Fitting a helical minibinder to MGME1

A tyrosine on one helix of MGME1, human mitochondrial genome maintenance exonuclease 1, offers a binder both a ring to lean on and a hydroxyl to hydrogen-bond. An 86-residue minibinder is modelled against it and the surrounding surface. Every structure and every effect on binding here comes from computation, not experiment.

The target sequence is: VPQNWFPIFNPERSDKPNASDPSVPLKIPLQRNVIPSVTRVLQQTMTKQQVFLLERWKQRMILELGEDGFKEYTSNVFLQGKRFHEALESILSPQETLKERDENLLKSGYIESVQHILKDVSGVRALESAVQHETLNYIGLLDCVAEYQGKLCVIDWKTSEKPKPFIQSTFDNPLQVVAYMGAMNHDTNYSFQVQCGLIVVAYKDGSPAHPHFMDAELCSQYWTKWLLRLEEYTEKKKNQ

The starting binder is: SPLEELLKEIEDLLKSVEWLLKEAEELYKKGDPWYALLLARMALDFAEEAARLAEETGNPELIRRAKELIERAKELIEEIERALKK

Modelled complex:
Amino acid sequence: VPQNWFPIFNPERSDKPNASDPSVPLKIPLQRNVIPSVTRVLQQTMTKQQVFLLERWKQRMILELGEDGFKEYTSNVFLQGKRFHEALESILSPQETLKERDENLLKSGYIESVQHILKDVSGVRALESAVQHETLNYIGLLDCVAEYQGKLCVIDWKTSEKPKPFIQSTFDNPLQVVAYMGAMNHDTNYSFQVQCGLIVVAYKDGSPAHPHFMDAELCSQYWTKWLLRLEEYTEKKKNQ
Amino acid sequence: SPLEELLKEIEDLLKSVEWLLKEAEELYKKGDPWYALLLARMALDFAEEAARLAEETGNPELIRRAKELIERAKELIEEIERALKK
Repeated sequence: VPQNWFPIFNPERSDKPNASDPSVPLKIPLQRNVIPSVTRVLQQTMTKQQVFLLERWKQRMILELGEDGFKEYTSNVFLQGKRFHEALESILSPQETLKERDENLLKSGYIESVQHILKDVSGVRALESAVQHETLNYIGLLDCVAEYQGKLCVIDWKTSEKPKPFIQSTFDNPLQVVAYMGAMNHDTNYSFQVQCGLIVVAYKDGSPAHPHFMDAELCSQYWTKWLLRLEEYTEKKKNQ
Repeated sequence: SPLEELLKEIEDLLKSVEWLLKEAEELYKKGDPWYALLLARMALDFAEEAARLAEETGNPELIRRAKELIERAKELIEEIERALKK
């Protein structure tokens, strides 16, 4: 049990739309400061087993591809992920026009993969938007807040290349989502809250993406694990 | 010695696979079968690697442990896949 427990939800906020909600999705700019990001906290608090398995995976990839081949592979994975997120932001933005979109950005297997998910997404409230938890002192950059099948969700988009997924991003996906959720729910830049999460895994070959829905109860369970990781990070920095 | 280093590496891999399977089982019991499945499949992949390495040593105990983890991972995957079809 975390020593500095804090609730994930804010009972003074609604997850329902109202007339004062902005018509354009929020995009709060990320400001670098001394407090840690969600991804830094998660990376710095991996267990010994997680580190070992990640290193084992890297060595197998290097054996198969060579060191230069592995560096190229990881650079391409990063670039494809970045382009995927840029495409989704463009598609989901009501202000974008077809003329402003890079045609190559829209021609990817990942975009094909998520088409059936996008049909169920509506009511976009935030895109690529910064969140800060002022009490727990961490920041993040969430991908999307929108309704999925009628439920307002923090949505996180992930890319996967079968059969060799990038395992570092796999271990802690749900913790990342709930950390963003908890920060947003207590961030003064936002007037609403979100109680559900959605992780969407898109595939390079265009196969149908897998949606992983997390209801409020599951989010609360993962929130407790996030608080433990944040507490561990804080203790590490005190002892440095 | 190179053999002692390999045996230690296999032992560490087997312990990490066991940890990963326990995490997958916990997630499954707590109602996240999709993430449990992802972890179980990862555990199977690493267990199969451990078995290949153990075979290189000829060490019957390491071979036995690796095969037991493979079977455990496969059984978990099948159980989760059945649950997800409902």

That tyrosine is target Tyr222, which, along with His212, hydrogen-bonds to Asp32 in a binder loop. The binder's first helix runs past target Phe52, and its second presents acidic side chains to target Arg56 and Arg60. Each candidate is compared with its parent, the best design so far, and all substitutions are in the binder.

Glu23Met + Leu38Phe computes as strongly negative for binding. In the parent, Glu23 on the first helix has no steady partner, and Leu38 on the second only grazes target Thr170. The candidate cannot be placed reliably on the target, so contacts cannot explain the loss.

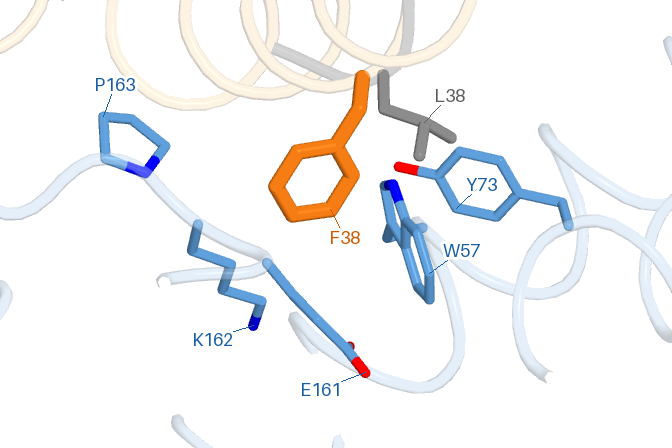
Leu38Phe near target Trp57, Tyr73 and Pro163, with the old binder laid onto the new pose, the old side chain gray, the new one orange and target residues blue. Here and below, any dashes link polar atoms that lie close in one sampled model; the text follows the consensus of the predictions, so the two can differ.

The predicted outcome of Leu27Phe + Leu38Phe is probably a loss. On the first helix, Phe27 keeps leucine's contact with target Tyr222 and adds Lys225, while Phe38 still only brushes Thr170. The larger rings seem to buy little, and the parent stays.

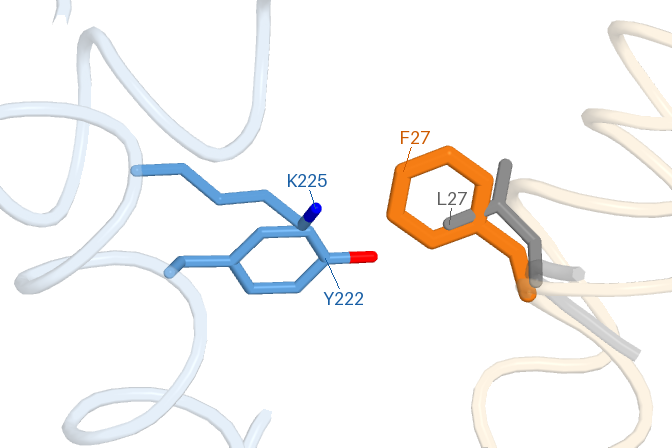
Leu27Phe beside target Tyr222 and Lys225.

The expected effect of Lys29Glu + Asp32Ser + Leu38Phe is that binding gets much weaker. Position 29 has no steady contact either way, and Phe38 reaches target Pro165. Ser32, however, gives up aspartate's hydrogen bonds to target His212 and Tyr222. Serine may be too short to make them, a plausible cause of the loss.

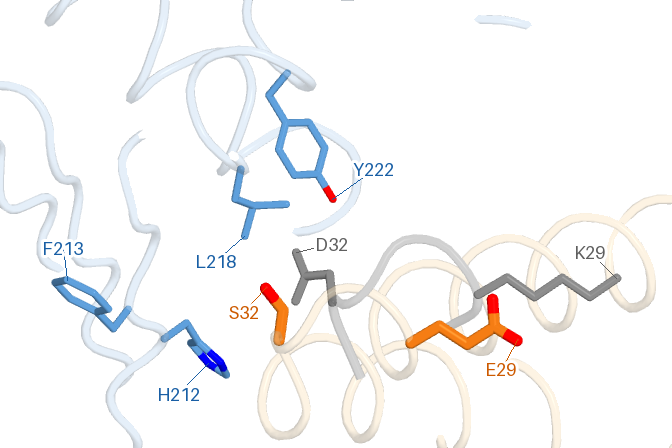
Asp32Ser and Lys29Glu with target His212, Phe213, Leu218 and Tyr222.

The Glu23Leu + Leu38Phe candidate is predicted, with some doubt, to bind more weakly than the parent. Neither new side chain holds a steady contact, and the faint touch on target Thr170 is gone. Every candidate so far shares Phe38, which makes it a suspect, but it never appears alone.

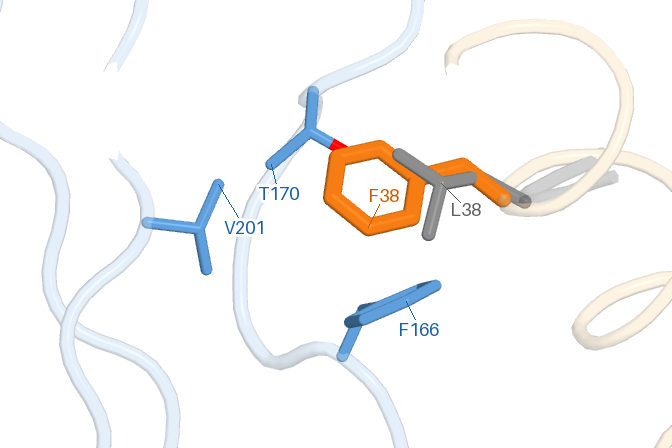
Leu38Phe near target Phe166, Thr170 and Val201.

Computed against the parent, Trp34Phe + Leu38Trp is strongly negative for binding. On the second helix, the smaller Phe34 keeps target His210 and His212 but loses Val201, while Trp38 reaches Phe166, Thr170 and Val201. Binder Asp32 also loses its hydrogen bond to His212, so disruption near the loop may outweigh the added packing.

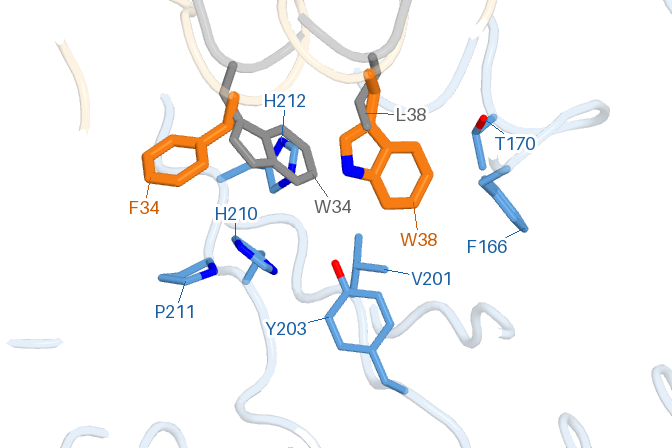
Trp34Phe + Leu38Trp among target Phe166, Thr170, Val201, His210 and His212.

The modelled outcome of Lys30Met + Asp32Asn + Leu38Trp + Glu49Asp for engagement of the target is an improvement. Lys30, at the end of the first helix, holds a positive charge near target Lys225. Methionine removes that charge and nestles against Leu218, Gln221, Tyr222 and Lys225, while binder Glu26 gains a salt bridge to Lys225. Trp38 spreads over target Pro165, Thr170 and Val201, where leucine hardly reaches. Asn32 keeps the hydrogen bond to Tyr222, and Asp49 keeps the salt bridges to target Arg56 and Arg60. Less repulsion and fuller packing are likely contributors, though neither is isolated. All four substitutions carry forward.

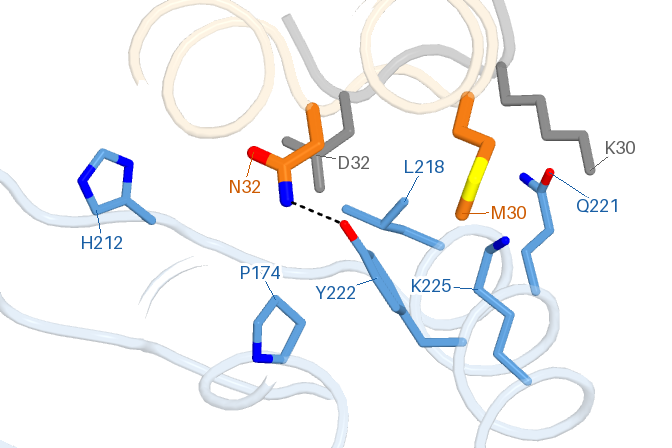
Asp32Asn and Lys30Met with target His212, Leu218, Gln221, Tyr222 and Lys225.

With Ser16Ile + Leu39Tyr + Leu53Ile, binding is expected to get much weaker. Ile16 adds target Phe52 to serine's contacts, Tyr39 keeps Phe171 but loses Thr170, and position 53 still only skims Arg56. Meanwhile binder Trp19 loses target Thr47, Gln50 and Phe171. Perhaps the bulkier side chains nudge this tryptophan out of its seat.

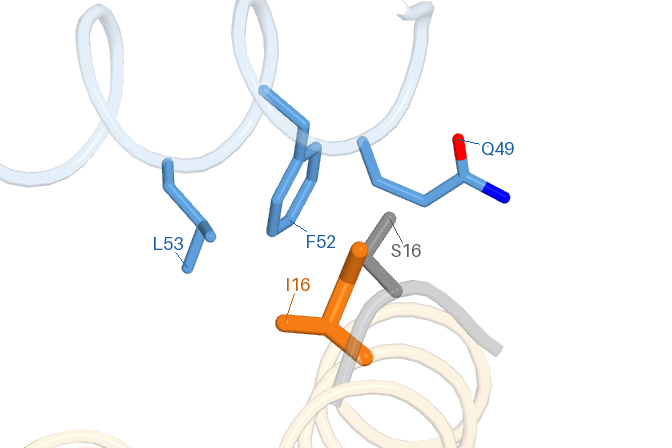
Ser16Ile beside target Gln49, Phe52 and Leu53.

The Leu3Lys + Glu9Leu + Asp12Glu + Lys15Glu candidate is predicted to bind more strongly than the parent. All four sit on the first helix, where positions 3 and 15 have no steady target contact. Leu9 trades a salt bridge with target Arg56 for packing against it and stays on Phe52, as does Glu12. A nonpolar side chain may suit that aromatic ring better than a carboxylate does, but the credit belongs to the set, which becomes the parent.

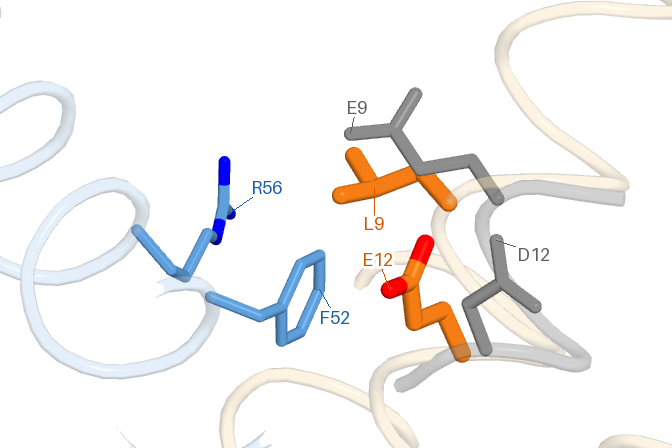
Glu9Leu and Asp12Glu beside target Phe52 and Arg56.

Asn32Asp + Trp34Tyr computes as flat for binding. Asp32 hydrogen-bonds to target His212 and Tyr222, just as Asn32 does in this parent. Tyr34 gains a hydrogen bond to target His210 but gives up tryptophan's packing against His212. The changes may roughly cancel, and the parent is kept.

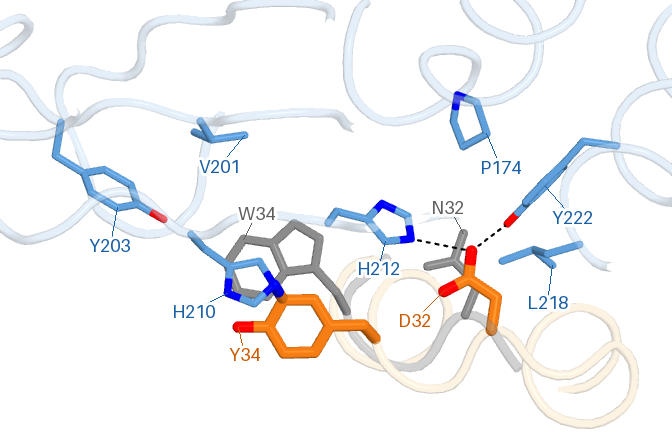
Asn32Asp + Trp34Tyr with target His210, His212, Leu218 and Tyr222.

The predicted outcome of Leu13Trp + Ser16Val + Trp19Phe is a large loss. In the parent, Leu13 and Ser16 lie against target Phe52, and Trp19 spans Thr47, Gln49, Gln50, Leu53 and Phe171. Resizing all three may spoil a close fit, but the candidate yields no dependable bound structure in which to check.

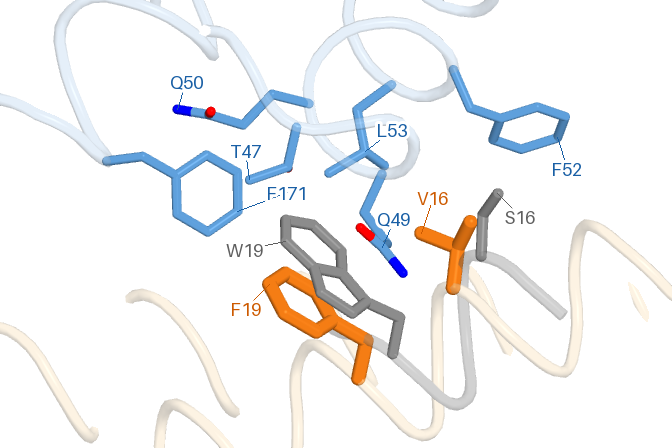
Trp19Phe and Ser16Val with target Thr47, Gln49, Gln50, Phe52, Leu53 and Phe171.

The expected effect of Met30Ser + Trp34His + Met42Ala is that binding gets weaker. Ser30 keeps only a light touch on target Leu218 and Gln221, and Ala42, on the second helix, loses Ile167 and Thr170 and scarcely reaches Pro165. His34 stays against both target histidines and adds a hydrogen bond to the backbone of Pro211. That bond apparently cannot repay the packing lost with the methionines.

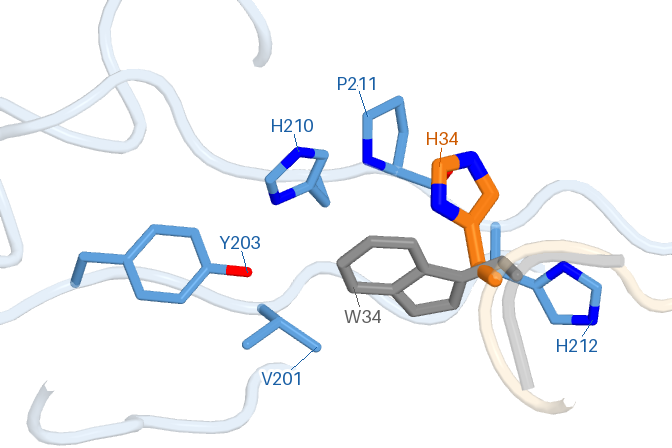
Trp34His near target His210, Pro211 and His212.

The Glu5Arg + Lys8Glu + Asn32Asp candidate is modelled as binding slightly more strongly than the parent. Positions 5 and 8 make no steady target contact. Asp32 keeps the loop's hydrogen bonds and shifts its packing from target His212 to Leu218, while binder Met30 loses Leu218. The Met30 backbone gains a hydrogen bond to target Gln221, and binder Tyr35 gains one to the backbone of Thr170. This subtle resettling may explain the edge, and all three substitutions carry forward.

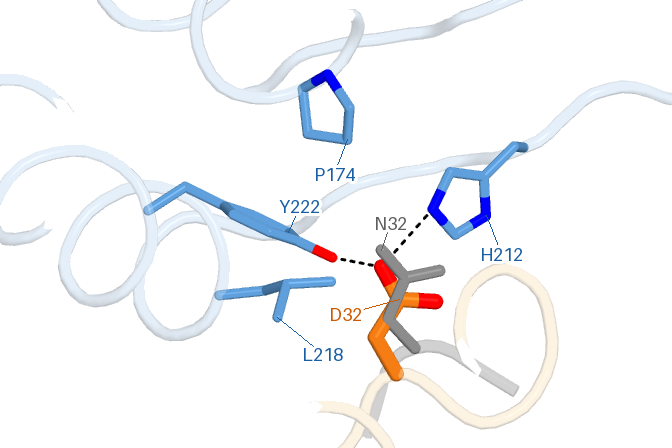
Asn32Asp with target Pro174, His212, Leu218 and Tyr222.

Computed against this new parent, Arg5Glu + Glu8Lys + Glu23Leu is flat for binding and is not adopted. None of these positions steadily touches the target before or after. Reverting 5 and 8 at no clear cost hints that Asp32 supplies the previous small gain, though Leu23 clouds the comparison.

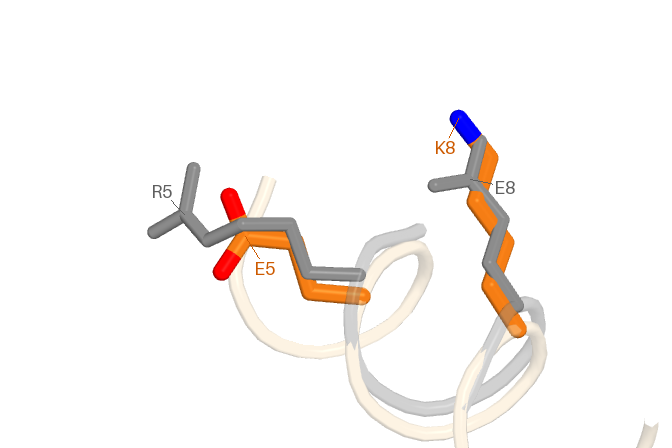
Arg5Glu and Glu8Lys, with no target residue close enough to be drawn.

The predicted outcome of Gly31Trp + Asp32Trp is a large loss. Gly31 grazes target Leu218, whereas Trp31 finds no steady partner. Trp32 presses against target Pro174, Ile199, His212, Met214 and Leu218 and bonds to the Phe213 backbone, but aspartate's hydrogen bonds vanish. Binder Glu26 also loses its salt bridge to Lys225, and Leu27 leaves Tyr222. Two bulky rings probably distort the loop and displace the neighbouring helix.

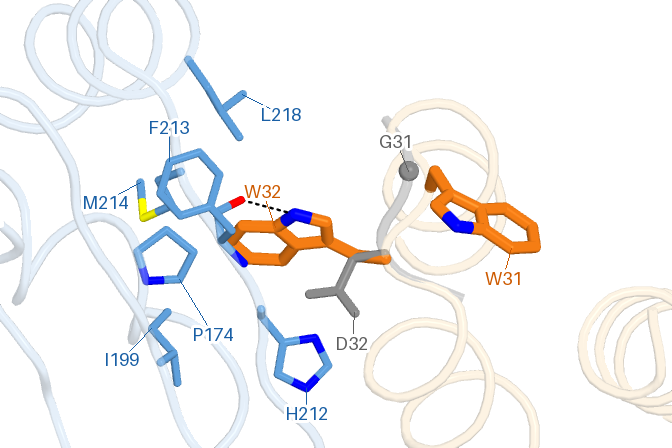
Gly31Trp + Asp32Trp near target Pro174, Ile199, His212, Phe213, Met214 and Leu218, with the old binder laid onto the new pose.

The best design overall carries Leu3Lys + Glu5Arg + Lys8Glu + Glu9Leu + Asp12Glu + Lys15Glu + Lys30Met + Leu38Trp + Glu49Asp, with position 32 back at aspartate. It is predicted to bind far better than the start, through a confidently modelled interface.

Its sequence is: SPKERLLELIEELLESVEWLLKEAEELYKMGDPWYALWLARMALDFAEDAARLAEETGNPELIRRAKELIERAKELIEEIERALKK

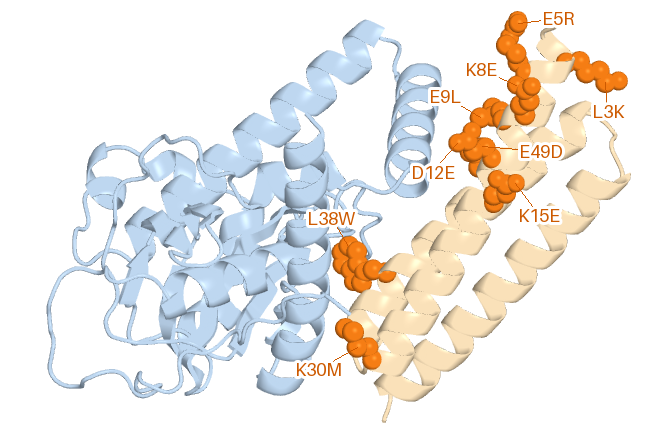
The final complex, with the target pale blue, the binder pale orange and side chains that differ from the start as orange spheres.

The predictions favor broad nonpolar packing with a few well-placed polar groups. On the binder's first helix, that means Leu9 and Leu13 against target Phe52, a small Ser16, a large Trp19, and an uncharged Met30 near target Tyr222 and Lys225, with Glu26 pairing with that lysine. In the loop, they favor aspartate or asparagine at 32, hydrogen-bonding to target His212 and Tyr222. On the second helix, they favor tryptophan or tyrosine at 34, Tyr35, Trp38 and Met42 along the target loop around Thr170, and acids at 45 and 49 facing the target's arginines. They disfavor combinations that put phenylalanine at 38, shrink the methionines, resize positions 16 and 19, or replace the loop's aspartate with serine or tryptophan, even when new contacts appear.